# Fitting an antibody Fv to a helix and loop site on a response regulator

This site posed a problem of mixed chemistry. Its helices offered hydrophobic side chains interspersed with polar and acidic ones, while an adjoining proline-rich loop presented nonpolar rings, backbone carbonyls and an aspartate close together. A binder had to cover the greasy parts without stranding polar groups away from water.

The target was a response regulator receiver protein from Cyanophyceae, possibly a single domain of it. All structures and effects described here came from computation, and none was measured experimentally.

Target sequence: MSDKQILLIDHEVSVREVLQICLSSVGGWRVISVASIQAGLEKLCIERVDAVLLDTPNLETDGITFIQTLKNDPFPPSIPVIFITVKAKNFLFNQLPALGIAGVIAKPFNAMTLPIQVAGMLNWSLGSEFVD

Starting Fv: VH: DVQLQESGPSLVKPSQTLSLTCSVTGDSVATSSASWIRKFPGNRLEYMGYVRFDGVIKYNPSLKSRISITRDTSKNQYYLDLNSVTTEDTATYYCANLTGDYWGQGTLVTVSA VL: DIVLTQSPATLSVTPGNSVSLSCRASQSVGYNLHWYQQKSHESPRLLIKFISALASGIPSRFSGSGSGTDFTLSINSVETEDFGMYFCQQEYSIPFTFGGGTKLEIK

Computed backbone of the complex, before any changes:
Amino acid sequence: MSDKQILLIDHEVSVREVLQICLSSVGGWRVISVASIQAGLEKLCIERVDAVLLDTPNLETDGITFIQTLKNDPFPPSIPVIFITVKAKNFLFNQLPALGIAGVIAKPFNAMTLPIQVAGMLNWSLGSEFVD
Amino acid sequence: DVQLQESGPSLVKPSQTLSLTCSVTGDSVATSSASWIRKFPGNRLEYMGYVRFDGVIKYNPSLKSRISITRDTSKNQYYLDLNSVTTEDTATYYCANLTGDYWGQGTLVTVSA
Amino acid sequence: DIVLTQSPATLSVTPGNSVSLSCRASQSVGYNLHWYQQKSHESPRLLIKFISALASGIPSRFSGSGSGTDFTLSINSVETEDFGMYFCQQEYSIPFTFGGGTKLEIK
């Protein structure tokens, strides 16, 4: 099992709880879940986080501002950010690197394949139960 | 109930090194992040630098070759050294956690001949 | 260095009235804008972190707003314990900087 830790930021309680179970129980990762960008930024100042999954009501603006915030002190550098959103079509694949976005996952998502999508976007290895 | 407490000399002569200690209770220095901030006469606040939970240290460039921030995880303390002080370094010195939720009470250090 | 300009320098208010304090940054600071209160002979007290998140134990009459370069601390129905100095701080770019402060005083 990987020692990776994901910060999950999602405003909606029920969706956040499902995502946490998917990432921890199925993906085998440690998950810190919070309801807001501000709470997430607090965690990033005090704990090691290997990736962020983010949904927020104004993702196109607040999500980009979040990524820009993370590029600077006092945060550790190069933390990848994945957007997970009902508005996935608003993000063109060829524009993601310029925006600093590691990937975009559409809602609704498949709970059994979500960890595979995340690992693929981050170049992480999964446990043996996900290989062939 | 995290508590931070600054300690050190209240009077330092010009050209000497100012050495301060920040003692922490209720949290572990090994896994925490902290800042040093000073307040000059006249209510001007200056950020001096931070140490992050992963051990990375960053300094205010204006203090660059004079400042050192370190920690001792076995004593649960942070340290500030400021070399070659002048009267312009007279200030109240604070340690705080990096997110700013907990501050020490501050210690006034006077630099005078 | 990012300069934070606070206005007004002094604000006189009768308890019970509401006030707004301004902080303008010389460049965008993302989410990294915080507000502190400091009363005489006390350490700074965090009020608002990351523009709008109320710090623990801070009354709901305090709120923060803004984006980019323009930020506001609002106090609804000022109480006598609210008088003192107020500072904004950016932590977007080294060196982190504080504003010059706004003194809130009784009218």

Residues are numbered sequentially along each chain, without an antibody numbering scheme.

## Trial 1: heavy-chain K58R

Heavy-chain K58R left predicted binding about the same. Lys58, in CDR-H2, had formed a salt bridge with the target's Asp73. Arginine kept that bridge and also packed against the aspartate, but the extra contact brought no evident benefit, so the starting design remained the running best.

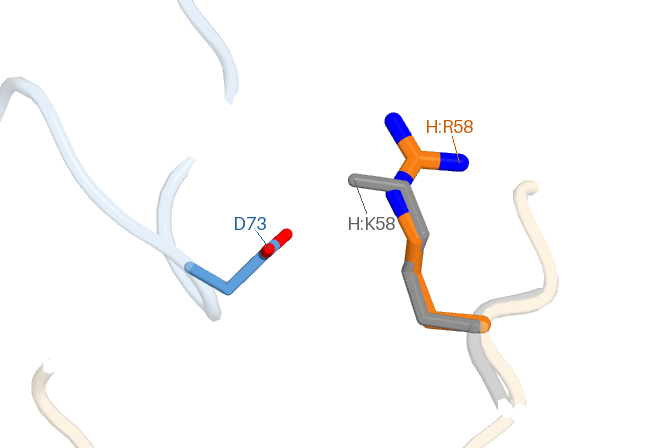
Heavy-chain K58R beside target Asp73, with the old side chain in gray, the new one in orange and the target in blue. Here and below, any dashes link polar atoms that lie close in one sampled model; the discussion ignores those that don't recur across predictions.

## Trial 2: heavy-chain R52H and L98D

With heavy-chain R52H and L98D, the design was predicted to bind far worse. Arg52, in CDR-H2, had hydrogen-bonded to the backbone of target Pro74 and Phe75 and rested on Pro76. The shorter histidine retained the proline contacts but lost the bond to Phe75. In CDR-H3, Leu98 had packed on Pro74, whereas aspartate only grazed target Cys45 and Ile46.

Heavy-chain Ser33 and Thr99 also lost hold of Cys45, and Phe53 of Pro76. Putting a carboxylate in a nonpolar spot was plausibly costly, though the effects of the two mutations could not be separated. Neither was kept.

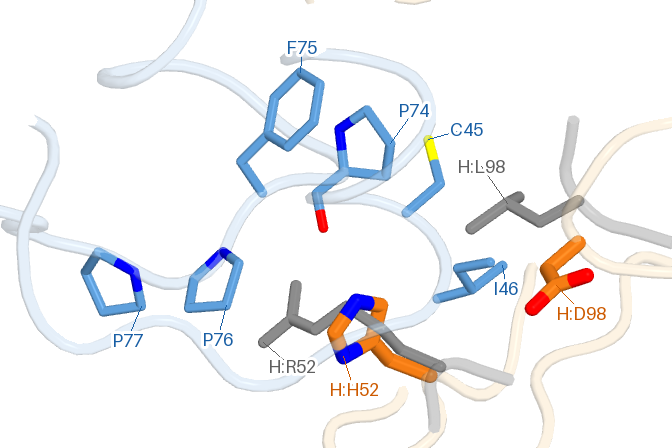
Heavy-chain R52H and L98D with target Cys45, Ile46 and Pro74 through Pro77.

## Trial 3: heavy-chain Y50D and L98I

The pairing of heavy-chain Y50D and L98I came out far behind in the prediction and was discarded. Tyr50, in CDR-H2, had hydrogen-bonded to target Asp73 and packed against both it and Pro74, which Leu98 also touched. The mutant could not be docked reliably, so its contacts were unknown. Replacing a ring with an acid near Asp73, while reshaping another partner of Pro74, may have spoiled the fit to this loop.

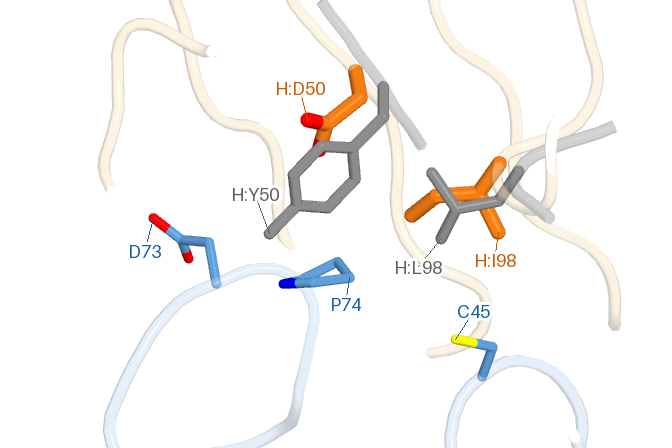
Heavy-chain Y50D and L98I with target Cys45, Asp73 and Pro74.

## Trial 4: heavy-chain F53Y and light-chain N32L

The predicted effect of heavy-chain F53Y with light-chain N32L was neutral. Phe53, in CDR-H2, had lain across the target from Cys45 to Arg48 and against Pro76. Tyrosine gave up Pro76 but added a hydrogen bond to the Glu47 backbone. In CDR-L1, Asn32 had bonded to the backbone of target Asp73, while leucine packed on Thr69 and Phe75 instead.

Heavy-chain Ser33 and Arg52 lost their bonds to the Cys45 and Phe75 backbones, respectively. Gains and losses seemed to balance, and the running best stood.

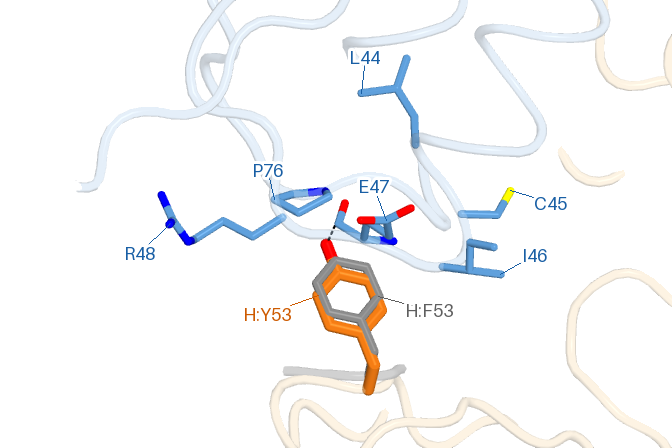
Heavy-chain F53Y with target Leu44 through Arg48 and Pro76.

## Trial 5: heavy-chain S33T and light-chain L54S

Heavy-chain S33T together with light-chain L54S was predicted to bind better, and both mutations were carried forward. The contacts did not explain why. Ser33, in CDR-H1, had hydrogen-bonded to the backbone of target Cys45, which threonine merely brushed, and heavy-chain Tyr50 stopped packing on Asp73. Position 54, in CDR-L2, had no persistent target contact as either leucine or serine. An indirect effect on loop shape was possible, but neither mutation could be credited alone.

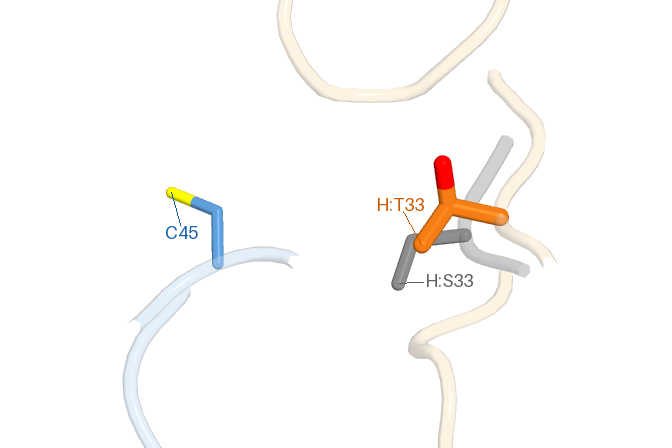
Heavy-chain S33T beside target Cys45.

## Trial 6: heavy-chain T31K and R52V

Heavy-chain T31K and R52V had a strongly negative predicted effect and were dropped. Thr31, in CDR-H1, had only skimmed target Ile46, and lysine found no stable partner. Valine at position 52 hardly reached Pro74, giving up arginine's backbone hydrogen bonds and its packing on Pro76. Heavy-chain Phe53 came off Pro76 too. The loss of reach at position 52 looked the likelier cause, although it was not isolated.

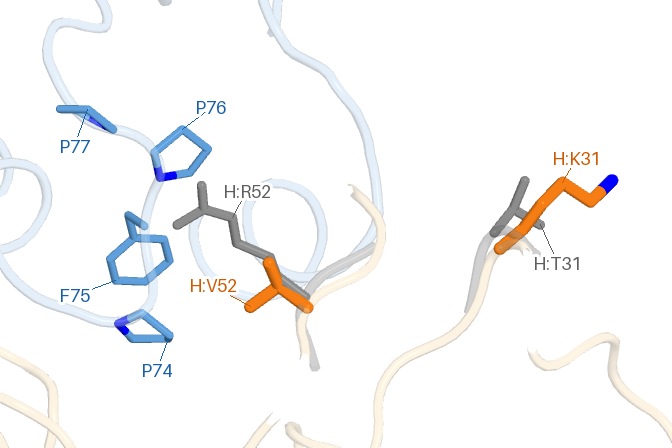
Heavy-chain T31K and R52V with target Pro74, Phe75, Pro76 and Pro77.

## Trial 7: heavy-chain F53Y and light-chain N32L

On the new running best, heavy-chain F53Y and light-chain N32L again came out level in the prediction. Tyr53 once more traded target Pro76 for a bond to the Glu47 backbone, and Leu32 traded the Asp73 backbone bond for packing on Thr69 and Phe75. The pair thus appeared tolerable in both backgrounds, but it was not adopted.

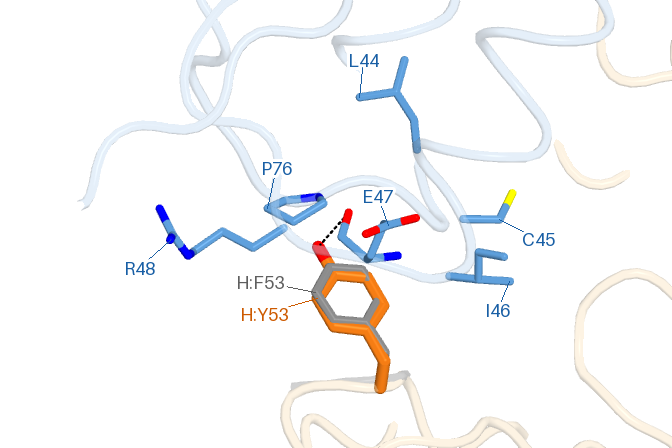
Heavy-chain F53Y with target Leu44 through Arg48 and Pro76.

## Trial 8: light-chain G30Q and Y31R

Light-chain G30Q and Y31R were predicted to make binding far worse and were rejected. In CDR-L1, Gly30 had lightly touched target Thr65 and Thr69. Tyr31 had covered a largely hydrophobic helical patch of Ile37, Leu41, Thr65 and Phe66, with its backbone hydrogen-bonded to Thr69.

No trustworthy pose emerged for the mutant. A charged arginine would probably suit that patch poorly, and glutamine may have crowded the space or restricted the backbone where glycine had been.

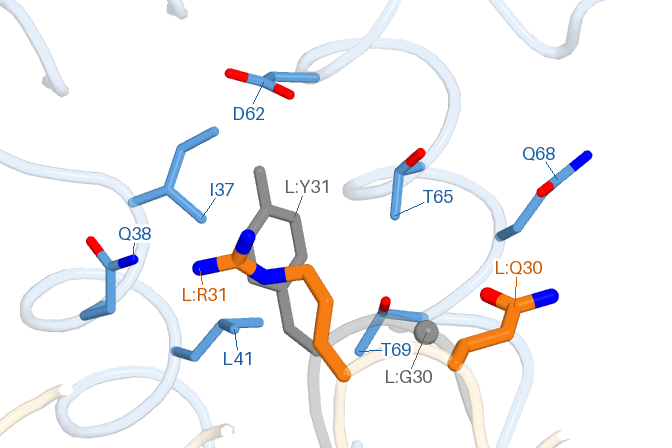
Light-chain G30Q and Y31R with target Ile37, Leu41, Thr65, Thr69 and nearby residues.

## Trial 9: heavy-chain L98V and light-chain I94T

Combining heavy-chain L98V with light-chain I94T put the design far behind in the prediction, so neither was retained. Valine preserved leucine's packing on target Pro74 and added Cys45. In CDR-L3, Ile94 had packed on Asp73, and threonine hydrogen-bonded to it instead. Heavy-chain Thr33 even gained a bond to the Cys45 backbone.

These contacts did not account for so large a drop. Both side chains shrank, so looser packing was one possibility.

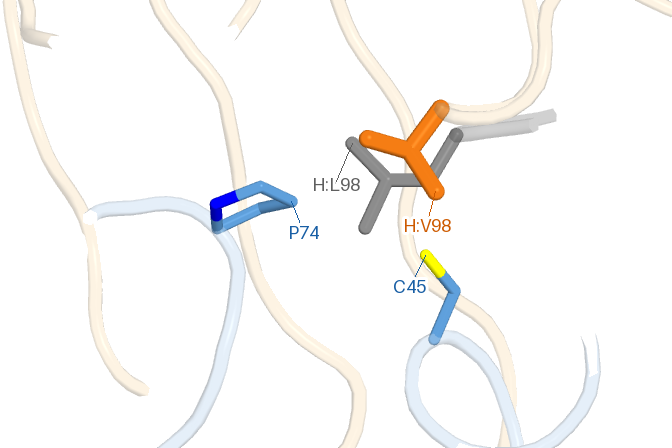
Heavy-chain L98V with target Cys45 and Pro74.

## Trial 10: light-chain E91Y and Y92T

Light-chain E91Y and Y92T made little difference to predicted binding. In CDR-L3, Glu91 had been at the edge of contact with target Asp73 and Pro74, and tyrosine packed on Pro74. Thr92 kept the hydrogen bond that Tyr92 had made to Asn72 but not the packing, while light-chain Ile94 slipped off Asp73. A gain at one position may have offset losses nearby. The running best was unchanged.

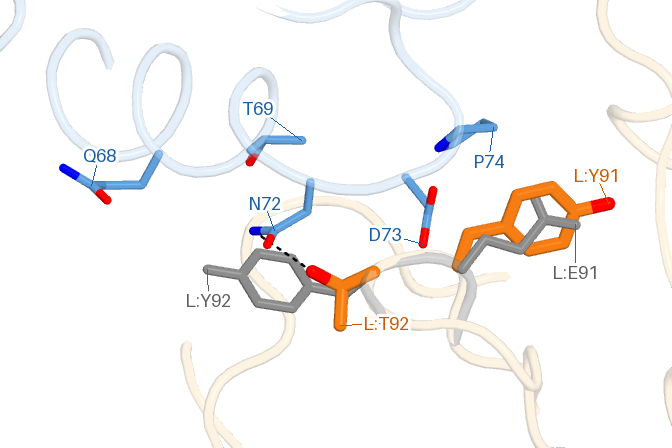
Light-chain E91Y and Y92T with target Gln68, Thr69, Asn72, Asp73 and Pro74.

## Trial 11: light-chain Y31S and A53Q

For light-chain Y31S with A53Q, the predicted effect was strongly negative, and the pair was set aside. Serine made only glancing contact with target Leu41, Thr65 and Thr69, leaving the patch under the tyrosine largely uncovered. In CDR-L2, glutamine packed on target Gln38, as alanine had.

Light-chain Asn32 and Ser52 lost their hydrogen bonds to the Asp73 backbone and Gln38, respectively, and heavy-chain Asp101 came close to the like-charged target Glu42. Together with trial 8, this suggested that Tyr31 anchored the light chain, although both trials included a second mutation.

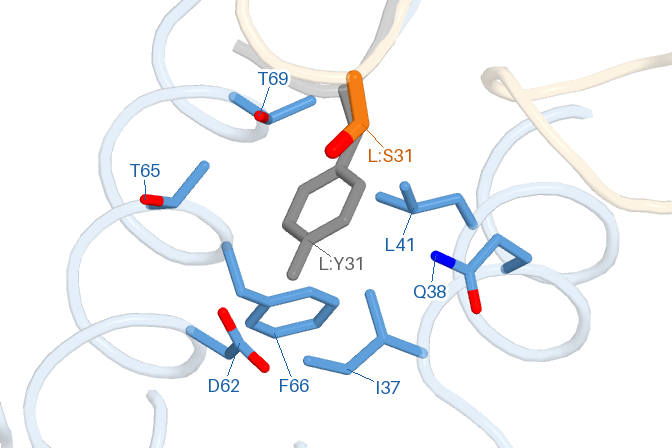
Light-chain Y31S with target Ile37, Leu41, Thr65, Phe66, Thr69 and nearby residues.

## Trial 12: light-chain E91M

Light-chain E91M came out ahead in the prediction and joined the running best. Like glutamate, methionine only just touched target Asp73 and Pro74. Heavy-chain Arg52 and light-chain Asn32 actually lost their hydrogen bonds to the Pro74 and Asp73 backbones, respectively.

New contacts therefore did not explain the gain. Removing a negative charge near Asp73 may have eased repulsion or the cost of shedding water. Tyrosine had also removed that charge in trial 10 without a net gain, but it was bulkier and came with Y92T.

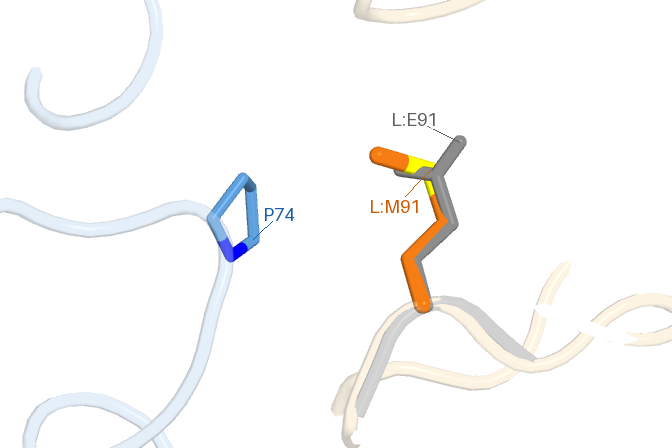
Light-chain E91M beside target Pro74.

## Trial 13: heavy-chain Y50D

On its own, heavy-chain Y50D was predicted to bind worse and was not kept. Aspartate made no lasting target contact, forfeiting tyrosine's hydrogen bond to Asp73 and its packing on Pro74. Heavy-chain Arg52 shifted from Pro76 to engage Pro74 and form a salt bridge with Asp73, while Lys58 lost its own bridge. That rearrangement apparently could not replace the tyrosine.

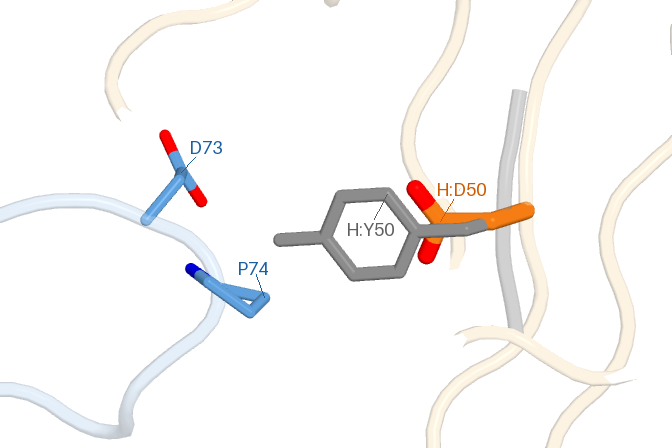
Heavy-chain Y50D with target Asp73 and Pro74.

## Trial 14: heavy-chain Y50R

Heavy-chain Y50R also had a negative predicted effect, so Tyr50 stayed. Arginine formed a salt bridge with target Asp73 but did not pack on Pro74, and light-chain Ile94 lost its contact with Asp73. Since either charge fared worse here, the position seemed to favor a ring that could sit on the proline while offering a hydroxyl to the aspartate.

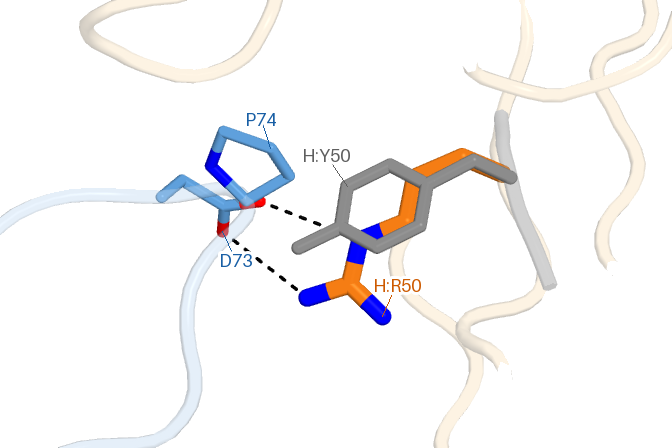
Heavy-chain Y50R with target Asp73 and Pro74.

## Trial 15: heavy-chain R52F and light-chain Y92E

The design with heavy-chain R52F and light-chain Y92E was predicted to bind far worse and was abandoned. In the running best, Arg52 packed on target Pro76, while Tyr92 lay against Gln68, Thr69 and Asn72 and hydrogen-bonded to Gln68 and Asn72. The mutant's placement was too uncertain to interpret. A rigid ring may have fitted poorly at position 52, or glutamate may have restored an unwelcome charge near Asp73.

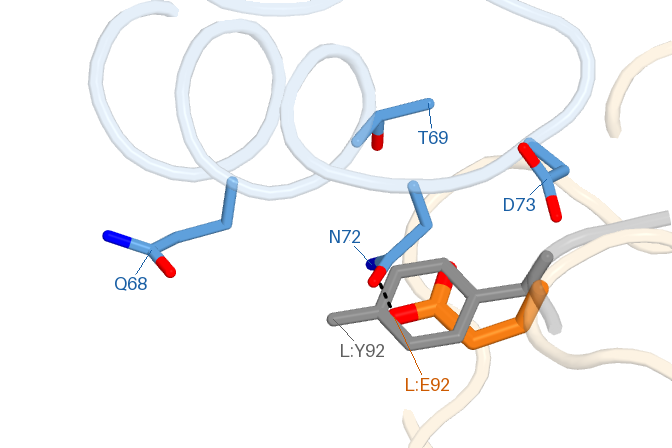
Light-chain Y92E with target Gln68, Thr69, Asn72 and Asp73.

## Trial 16: heavy-chain K58D

Heavy-chain K58D was predicted to bind about as well as the running best, which it did not replace. The salt bridge to target Asp73 gave way to neighboring like charges, and heavy-chain Tyr50 lost its bond to that residue. However, heavy-chain Arg52 regained its bond to the Pro74 backbone, and light-chain Asn32 and Tyr92 bonded to the Asp73 backbone. With lysine, arginine and aspartate all comparable, the bridge appeared dispensable, perhaps because these other bonds could compensate.

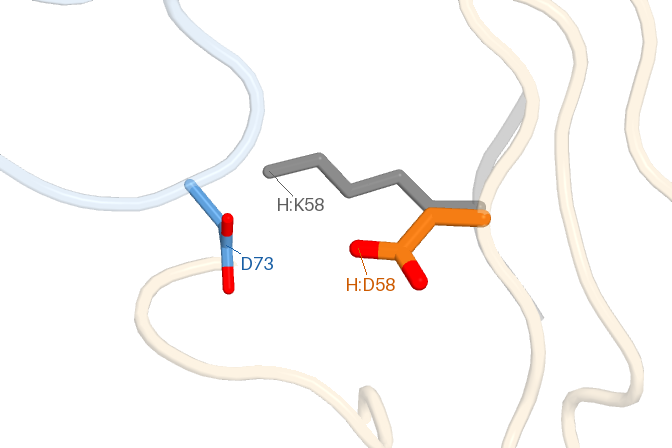
Heavy-chain K58D beside target Asp73.

## Trial 17: heavy-chain T31S and light-chain Y92S

Heavy-chain T31S with light-chain Y92S finished about even in the prediction and was not carried forward. Neither threonine nor serine at heavy-chain position 31 engaged the target consistently. Ser92 gave up tyrosine's contacts with target Gln68, Thr69 and Asn72, but its backbone bonded to the Asp73 backbone, as did light-chain Asn32. As in trial 10, the ring at position 92 seemed replaceable by a small, neutral polar residue.

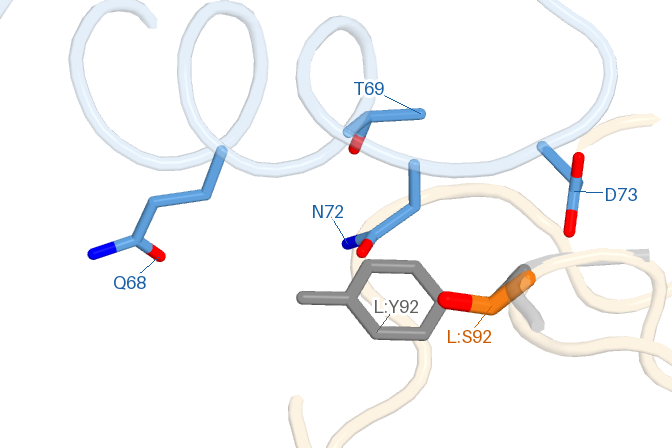
Light-chain Y92S with target Gln68, Thr69, Asn72 and Asp73.

## The final design

The best design overall carried heavy-chain S33T and light-chain L54S and E91M. It was predicted to bind far better than the starting Fv, with a confidently modelled interface.

Final Fv: VH: DVQLQESGPSLVKPSQTLSLTCSVTGDSVATSTASWIRKFPGNRLEYMGYVRFDGVIKYNPSLKSRISITRDTSKNQYYLDLNSVTTEDTATYYCANLTGDYWGQGTLVTVSA VL: DIVLTQSPATLSVTPGNSVSLSCRASQSVGYNLHWYQQKSHESPRLLIKFISASASGIPSRFSGSGSGTDFTLSINSVETEDFGMYFCQQMYSIPFTFGGGTKLEIK

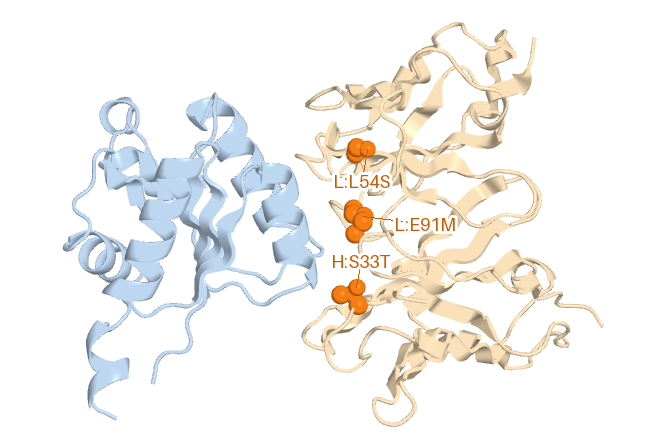
The whole final complex, with the target in pale blue, the binder in pale orange and side chains that differ from the start as orange spheres.

## What this target wants from a binder

The predictions favored aromatic cover at two places: light-chain Tyr31 on the target's helical patch around Ile37, Leu41 and Phe66, and heavy-chain Tyr50 on Asp73 and Pro74. They also favored keeping the long heavy-chain Arg52 and nonpolar Leu98 against the proline-rich loop, although those residues, like Tyr31, were only changed in pairs. Light-chain Phe50 and Lys49 met the helix around target Glu42, and Phe96 met Asp73 and Pro74, but none was varied.

At light-chain position 91, the predictions preferred neutral methionine to glutamate. They also preferred heavy-chain Thr33 and light-chain Ser54 as a pair, for reasons that remained unclear. There was latitude for either charge at heavy-chain position 58, for phenylalanine or tyrosine at heavy-chain 53, and for serine or threonine at light-chain 92.

The predictions argued against charging heavy-chain position 50, replacing light-chain Tyr31 with a small or charged residue, shrinking the nonpolar side chains around Asp73 and Pro74, and placing acids at heavy-chain 98 or light-chain 91 and 92. An added hydrogen bond or salt bridge was not enough to improve predicted binding when it came at the expense of packing.